Researcher: The target is a Streptococcus ABC transporter ATP binding protein, possibly one domain of it: MVVLGGQDLIGRSYISLSQGEKQLLLIARSLMEKPELLILDEATSGLDLFARERLLDQIGKITQMNQAPTILYVTHHVEEITAAMDHVLLLKEGQIIAQGPKKEIFQKEVMDRFYPQPVELIELGEDRYFIKVEVRSS

The starting design is a 69-residue minibinder: MTEEELRRIFPNLSPEAIRELNEFIEREMEERRRDRRPRRGRILAILPADGRFRPPAVRPPGVEVVRAQ

Modelled complex:
């Protein structure tokens, strides 16, 4: 019993955390270093919808902290770009093909240069976007 | 932050892309160092079109990296 309450309890506590909770702990640990730049590289990958949205909400709250770091949020999912993310940078084949305010970047013409084929850009409200591949009958 | 440091973090970016990204980061950091306090942080969203960048494990001072899993 004591063995299970000691080291095993600590190990079990971490193992029992959801992937989203583990990610939040890793982000919190990184913030303890008081960085000037925090890079979140596909940080929501593998999370279910609700865990992803909770983590994105928490990431947005980091910007409200005293002495918050500058955050580079790296994702290949347009729908993860929340209202808290107001500047977007598009990378293709090692080049920046566009960067600027989110509303200037999320335009049909820009998205068609970015993706290998035409896409439908759908605005979901609250400064969120979704990308759908346009389907053509053959 | 230096272009060399950024190149270590994003090794698949061209020299031009590294320079542009560094200029943005430096501008953002300079604005945060002005005597205005407190400041809201800023998030730059980076969308790679066709692949993922895999930053190396080496991190410059003042930089933290958190990845999935």
């Amino acid at each position: 019993m004591v063995v299970l309450g000691g080291q095993d309890l600590i190990g079990r506590s971490y193992i029992s955390l959801s992937q989203g909770e583990k990610q939040l702990l890793l982000i919190a640990r990184s913030l303890m270093e008081k960085p000037e730049l925090l890079i979140l590289d596909e940080a929501t990958s593998g999370l279910d919808l609700f865990a992803r949205e909770r983590l994105l909400d928490q990431i947005g709250k980091i910007t409200q902290m005293n002495q918050a770091p500058t955050i580079l949020y790296v994702t290949h999912h347009v729908e993860e770009i929340t209202a808290a993310m107001d500047h977007v940078l598009l990378l293709k084949e090692g080049q920046i093909i566009a960067q600027g305010p989110k509303k200037e970047i999320f335009q049909k013409e820009v998205m068609d240069r970015f993706y290998p084929q035409p896409v439908e850009l759908i605005e979901l409200g609250e400064d969120r976007y979704f990308i759908k591949v346009e389907v053509r009958s053959s | 932050m230096t272009e060399e440091e950024l190149r270590r973090i994003f090794p698949n970016l061209s020299p031009e892309a590294i320079r542009e990204l560094n200029e943005f980061i430096e501008r953002e950091m300079e604005e945060r160092r002005r005597d205005r306090r407190p400041r809201r942080g800023r998030i730059l969203a980076i969308l790679p079109a066709d692949g993922r960048f895999r930053p190396p494990a080496v991190r410059p001072p003042g930089v933290e990296v958190v990845r999935a899993q």

What does the site look like?

Modeller: Binder strand 1, residues 43–48, forms backbone hydrogen bonds with the target strands around Y73 and L89. Strand 2, residues 63–67, pairs with target L37–D41, and helix 2 lies against target L37, L72 and I96. All structures and binding effects here come from computation, not measurement.

Researcher: Call the running best design the template. What do F24I and M29I in helix 2 do?

Modeller: Computed binding goes up, making this candidate the template. Position 24 trades an aromatic ring against target H87 for a smaller, branched side chain against Q99. Methionine 29 rests on target E36 and L37, whereas isoleucine only grazes E36 and T70. These contacts don't explain the gain.

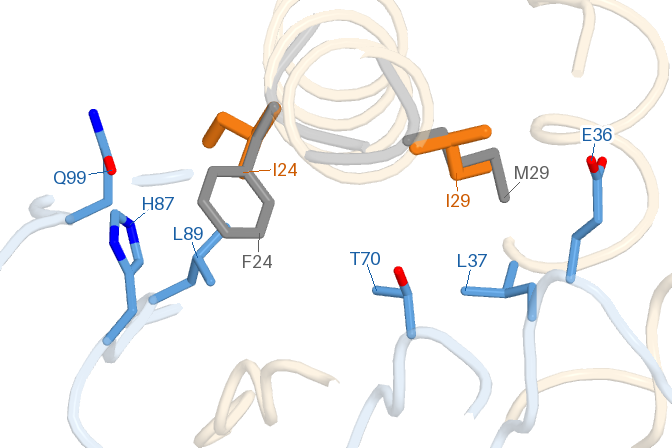
F24I and M29I near target E36, H87 and Q99, with old side chains gray, new ones orange and target residues blue. Here and below, any dashes link polar atoms that lie close in one sampled model; a bond that most other predictions lack is treated as absent in the text.

Researcher: What about I46M in strand 1 with V66A in strand 2?

Modeller: Computed binding holds level, so the template stays. Methionine keeps target L72, V74 and L91 but loses L89. The short alanine reaches target L26 but no longer I27 or L40. Both positions retain their backbone hydrogen bonds, which may explain the tolerance.

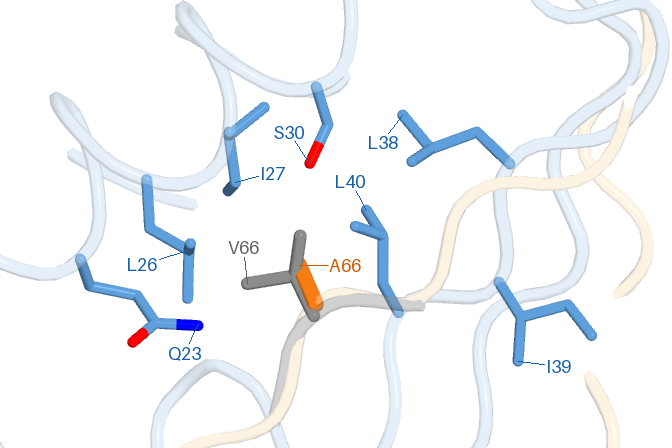
V66A with target L26, I27 and L40.

Researcher: And restoring methionine with I29M?

Modeller: There is no real change in computed binding, and isoleucine stays. Methionine makes fuller contact with target E36 to no clear benefit. This suggests that F24I supplies the earlier gain.

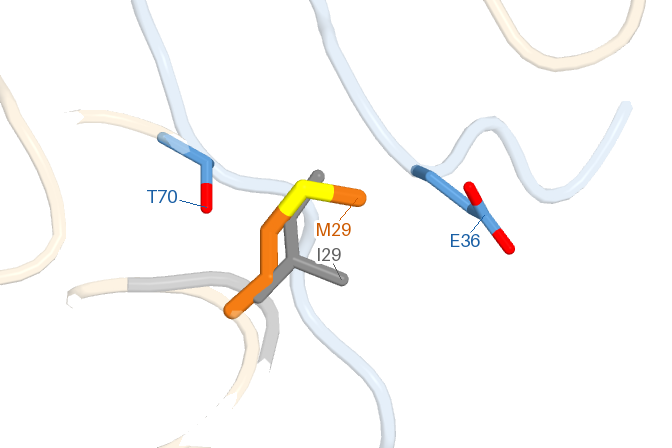
I29M with target E36 and T70.

Researcher: How do E20M in helix 2 and E64M in strand 2 fare?

Modeller: Computed binding goes down sharply, and the candidate is dropped. The binder adopts a different pose, with position 20 losing target I96. Methionine 64 still meets target S30, E33 and P35. Removing a negative charge beside target E33 looks helpful on paper, yet the pair does badly, and neither mutation can be blamed alone.

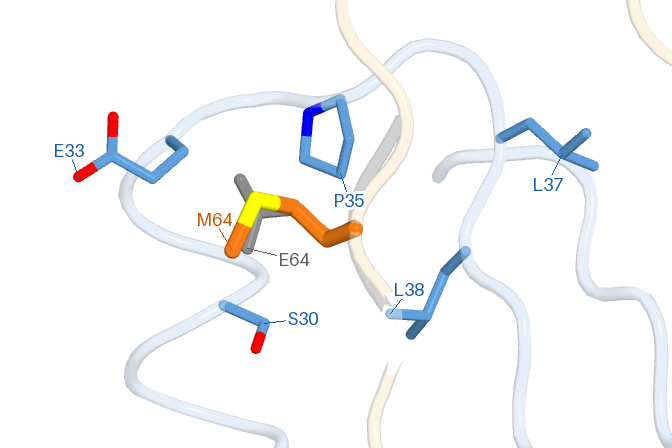
E64M with target S30, E33 and P35.

Researcher: What follows from I29Y with the loop mutation R40T?

Modeller: Computed binding is about the same, so neither is kept. Tyrosine's hydroxyl allows a hydrogen bond to the backbone of target E36 that isoleucine's side chain cannot make. Position 40 only brushes target T63, as either arginine or threonine.

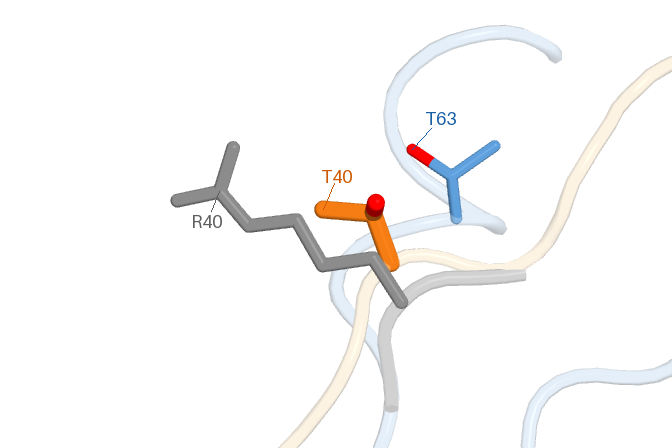
R40T with target T63.

Researcher: Suppose I46M comes with V66I instead?

Modeller: That leaves computed binding steady and the template unchanged. Methionine again loses target L89, while isoleucine covers the same hydrophobic patch as valine, target L26, I27 and L40. Nearby, binder R67 loses its salt bridge to target D41.

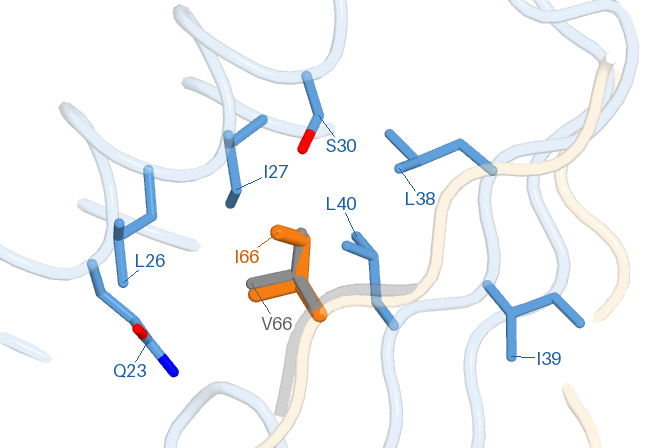
V66I with target L26, I27 and L40.

Researcher: What about E20F with E64L?

Modeller: Computed binding goes far down, and both are discarded. The template's glutamates meet target I96 and the S30, E33 and P35 patch, respectively. With these hydrophobic replacements the binder cannot be placed reliably, so there are no new contacts to interpret.

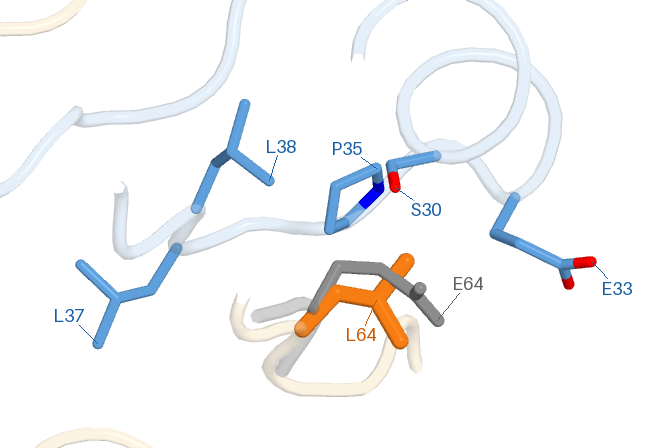
E64L with target S30, E33 and P35.

Researcher: And V65I with R67S, both in strand 2?

Modeller: Computed binding goes up, and both enter the template. Isoleucine offers target I39 a larger hydrophobic side chain than valine does. Serine replaces arginine's salt bridge to target D41 with a hydrogen bond, keeping the backbone bond to Q23. Binder Q69 also gains contact with target Q23. Either mutation could be responsible.

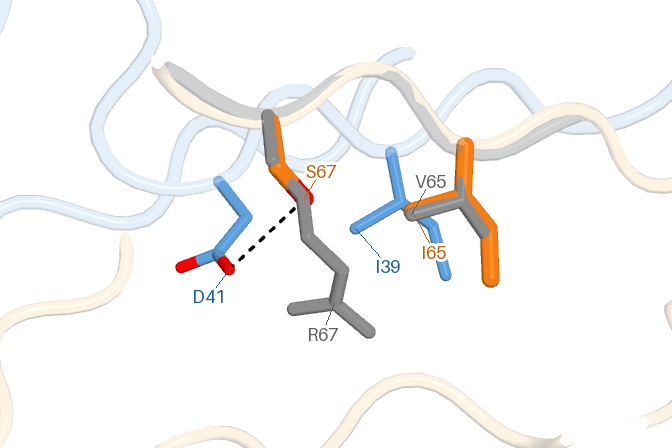
V65I and R67S with target I39 and D41.

Researcher: What does P55V do, in the loop between the strands?

Modeller: It sends computed binding up and is carried forward. In the current template, proline has no consistent target contact, whereas valine settles against target D41. Replacing proline also frees a backbone NH, which may help the loop fit beside that aspartate.

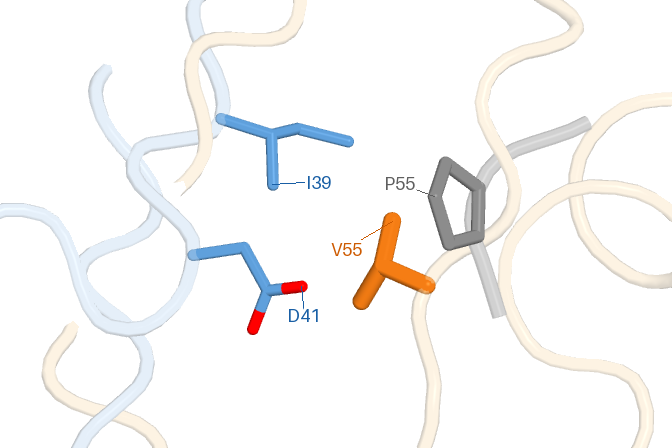
P55V with target I39 and D41.

Researcher: How about R39K, in the loop before strand 1?

Modeller: Computed binding hardly moves, so arginine stays. Both positively charged side chains only skim target T63 and Q64, with lysine also brushing N66. The position appears peripheral.

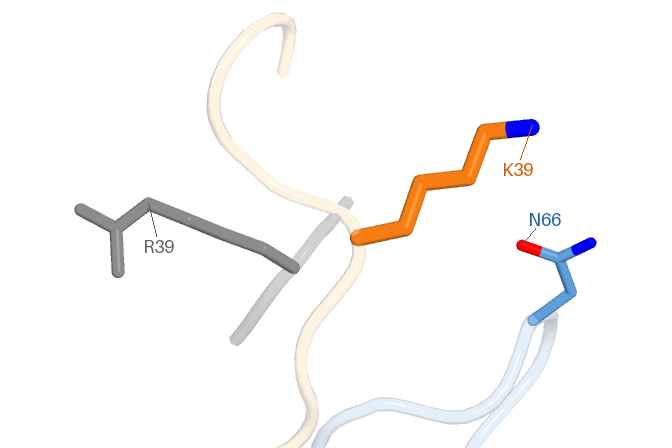
R39K with target N66.

Researcher: And F53W, between the strands?

Modeller: Computed binding goes down, so phenylalanine remains. It lies against target V74 and L91. The bulkier tryptophan keeps V74, reaches I39 and hydrogen-bonds to D41, but leaves L91, while binder V55 loses target D41. Those losses may outweigh the new contacts.

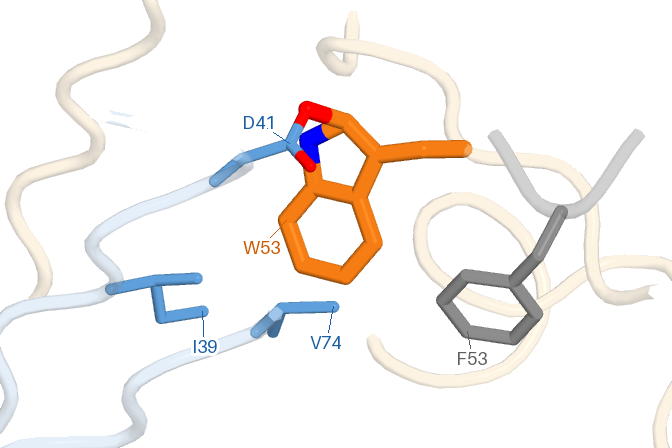
F53W with target I39, D41 and V74, the old binder overlaid on the new pose.

Researcher: What happens with I25E in helix 2 and A68Y just past strand 2?

Modeller: Computed binding goes down steeply, and neither is kept. Isoleucine 25 sits against target L37 and L72, while glutamate scarcely reaches L37. Binder R33 also loses its salt bridge to target E36. Tyrosine keeps alanine's backbone bond to target D41 and adds contact with E42 and S45. Placing a charge by the leucines is a plausible cause, though it isn't isolated.

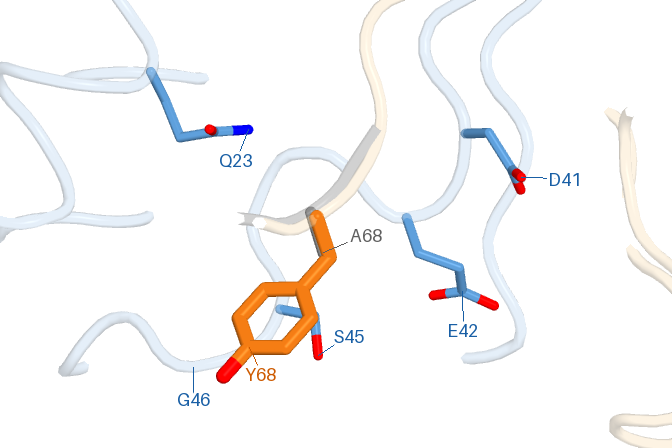
A68Y with target D41, E42 and S45.

Researcher: What if E64L is paired with R42I, just before strand 1?

Modeller: Computed binding goes down a long way, and the template stands. Position 42 retains its backbone bond to target I71. Leucine 64 keeps glutamate's neighbours but loses the hydrogen bond it makes to target S30 in this template. Every candidate with a hydrophobic residue at 64 fares badly, suggesting that polarity matters there, although each carries another mutation.

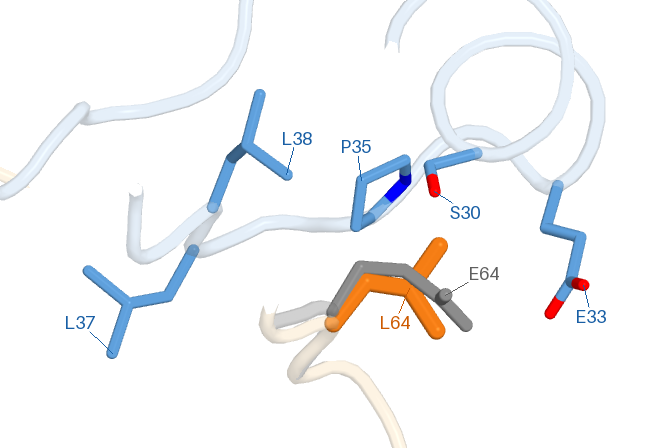
E64L with target S30, E33 and P35.

Researcher: How does G51P fare, between the strands?

Modeller: Computed binding goes up, and proline joins the template. Like glycine, it only grazes target H76, and binder M1 loses target L37, so contacts don't explain the gain. Proline may stiffen the loop in a suitable shape.

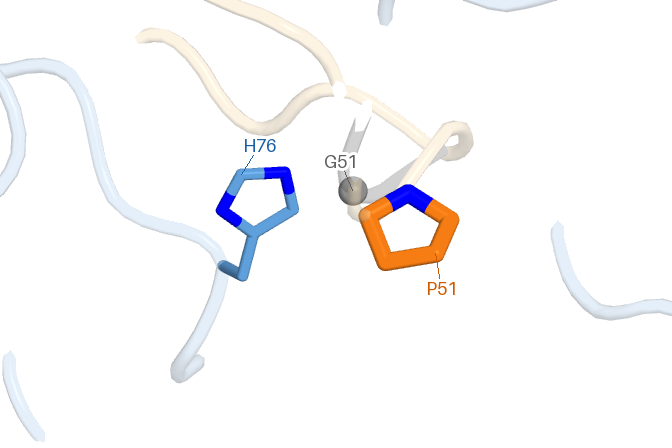
G51P with target H76.

Researcher: What about I43Q with I46V in strand 1?

Modeller: Computed binding is essentially unchanged, so both isoleucines stay. Glutamine exchanges hydrophobic contact with target I59 for a hydrogen bond to its backbone, keeps T63, I71, A84 and M85, and adds backbone bonds to A84 and D86. Valine, also branched and hydrophobic, preserves position 46's contacts. Losses elsewhere, including binder I25 against target L72, may offset the new bonds.

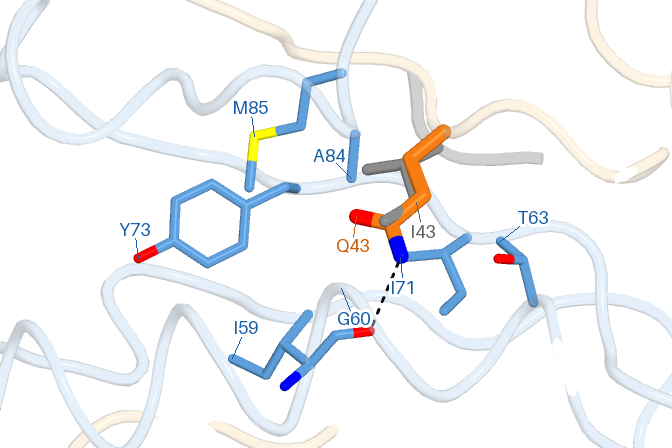
I43Q with target I59, T63, I71, A84 and M85.

Researcher: And I46R alone?

Modeller: It takes computed binding down sharply and is dropped. Arginine contacts target H76, giving up isoleucine's contacts with L72, V74, L89 and L91 and its backbone bonds to Y73 and T75. This hydrophobic cluster probably cannot accommodate a charge, whereas methionine and valine preserve the strand pairing.

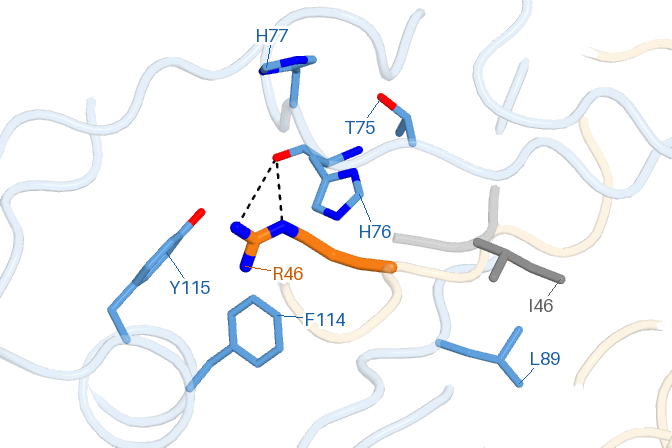
I46R with target T75, H76 and L89, the old binder overlaid on the new pose.

Researcher: Which design is best overall?

Modeller: The one carrying F24I, M29I, G51P, P55V, V65I and R67S. Its computed binding is far above the start's, and its interface is confidently predicted: MTEEELRRIFPNLSPEAIRELNEIIEREIEERRRDRRPRRGRILAILPADPRFRVPAVRPPGVEIVSAQ

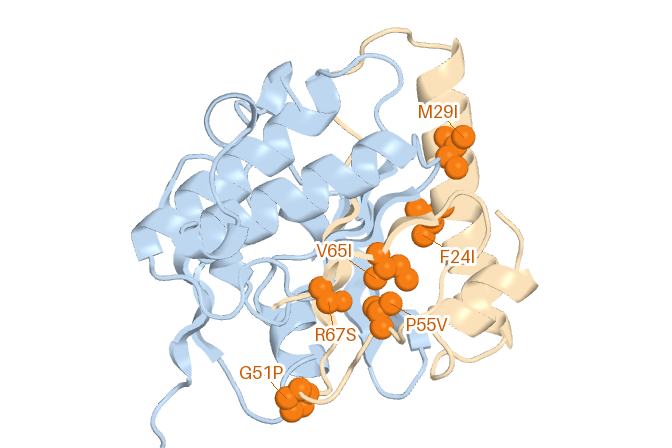
The final complex, with the target pale blue, the binder pale orange and side chains that differ from the start as orange spheres.

Researcher: So what does this target want from a binder?

Modeller: The predictions favor two binder strands, 43–48 and 63–67, paired with the target's backbone and carrying mostly hydrophobic side chains. Binder position 46 suits isoleucine, with valine or methionine tolerated in paired mutations. Position 66 appears to accept alanine, valine or isoleucine, and 43 can take glutamine. Glutamate is worth keeping at 64, while isoleucine at 65 and serine at 67 are favored together.

Around the strands, the predictions favor isoleucine at 24 and 25, proline at 51, phenylalanine at 53 and valine at 55, with little preference among the residues tried at 29, 39 and 40. They argue against arginine at 46 and tryptophan at 53. From paired mutations only, they also caution against glutamate at 25 and hydrophobic replacements at 64, and possibly at 20.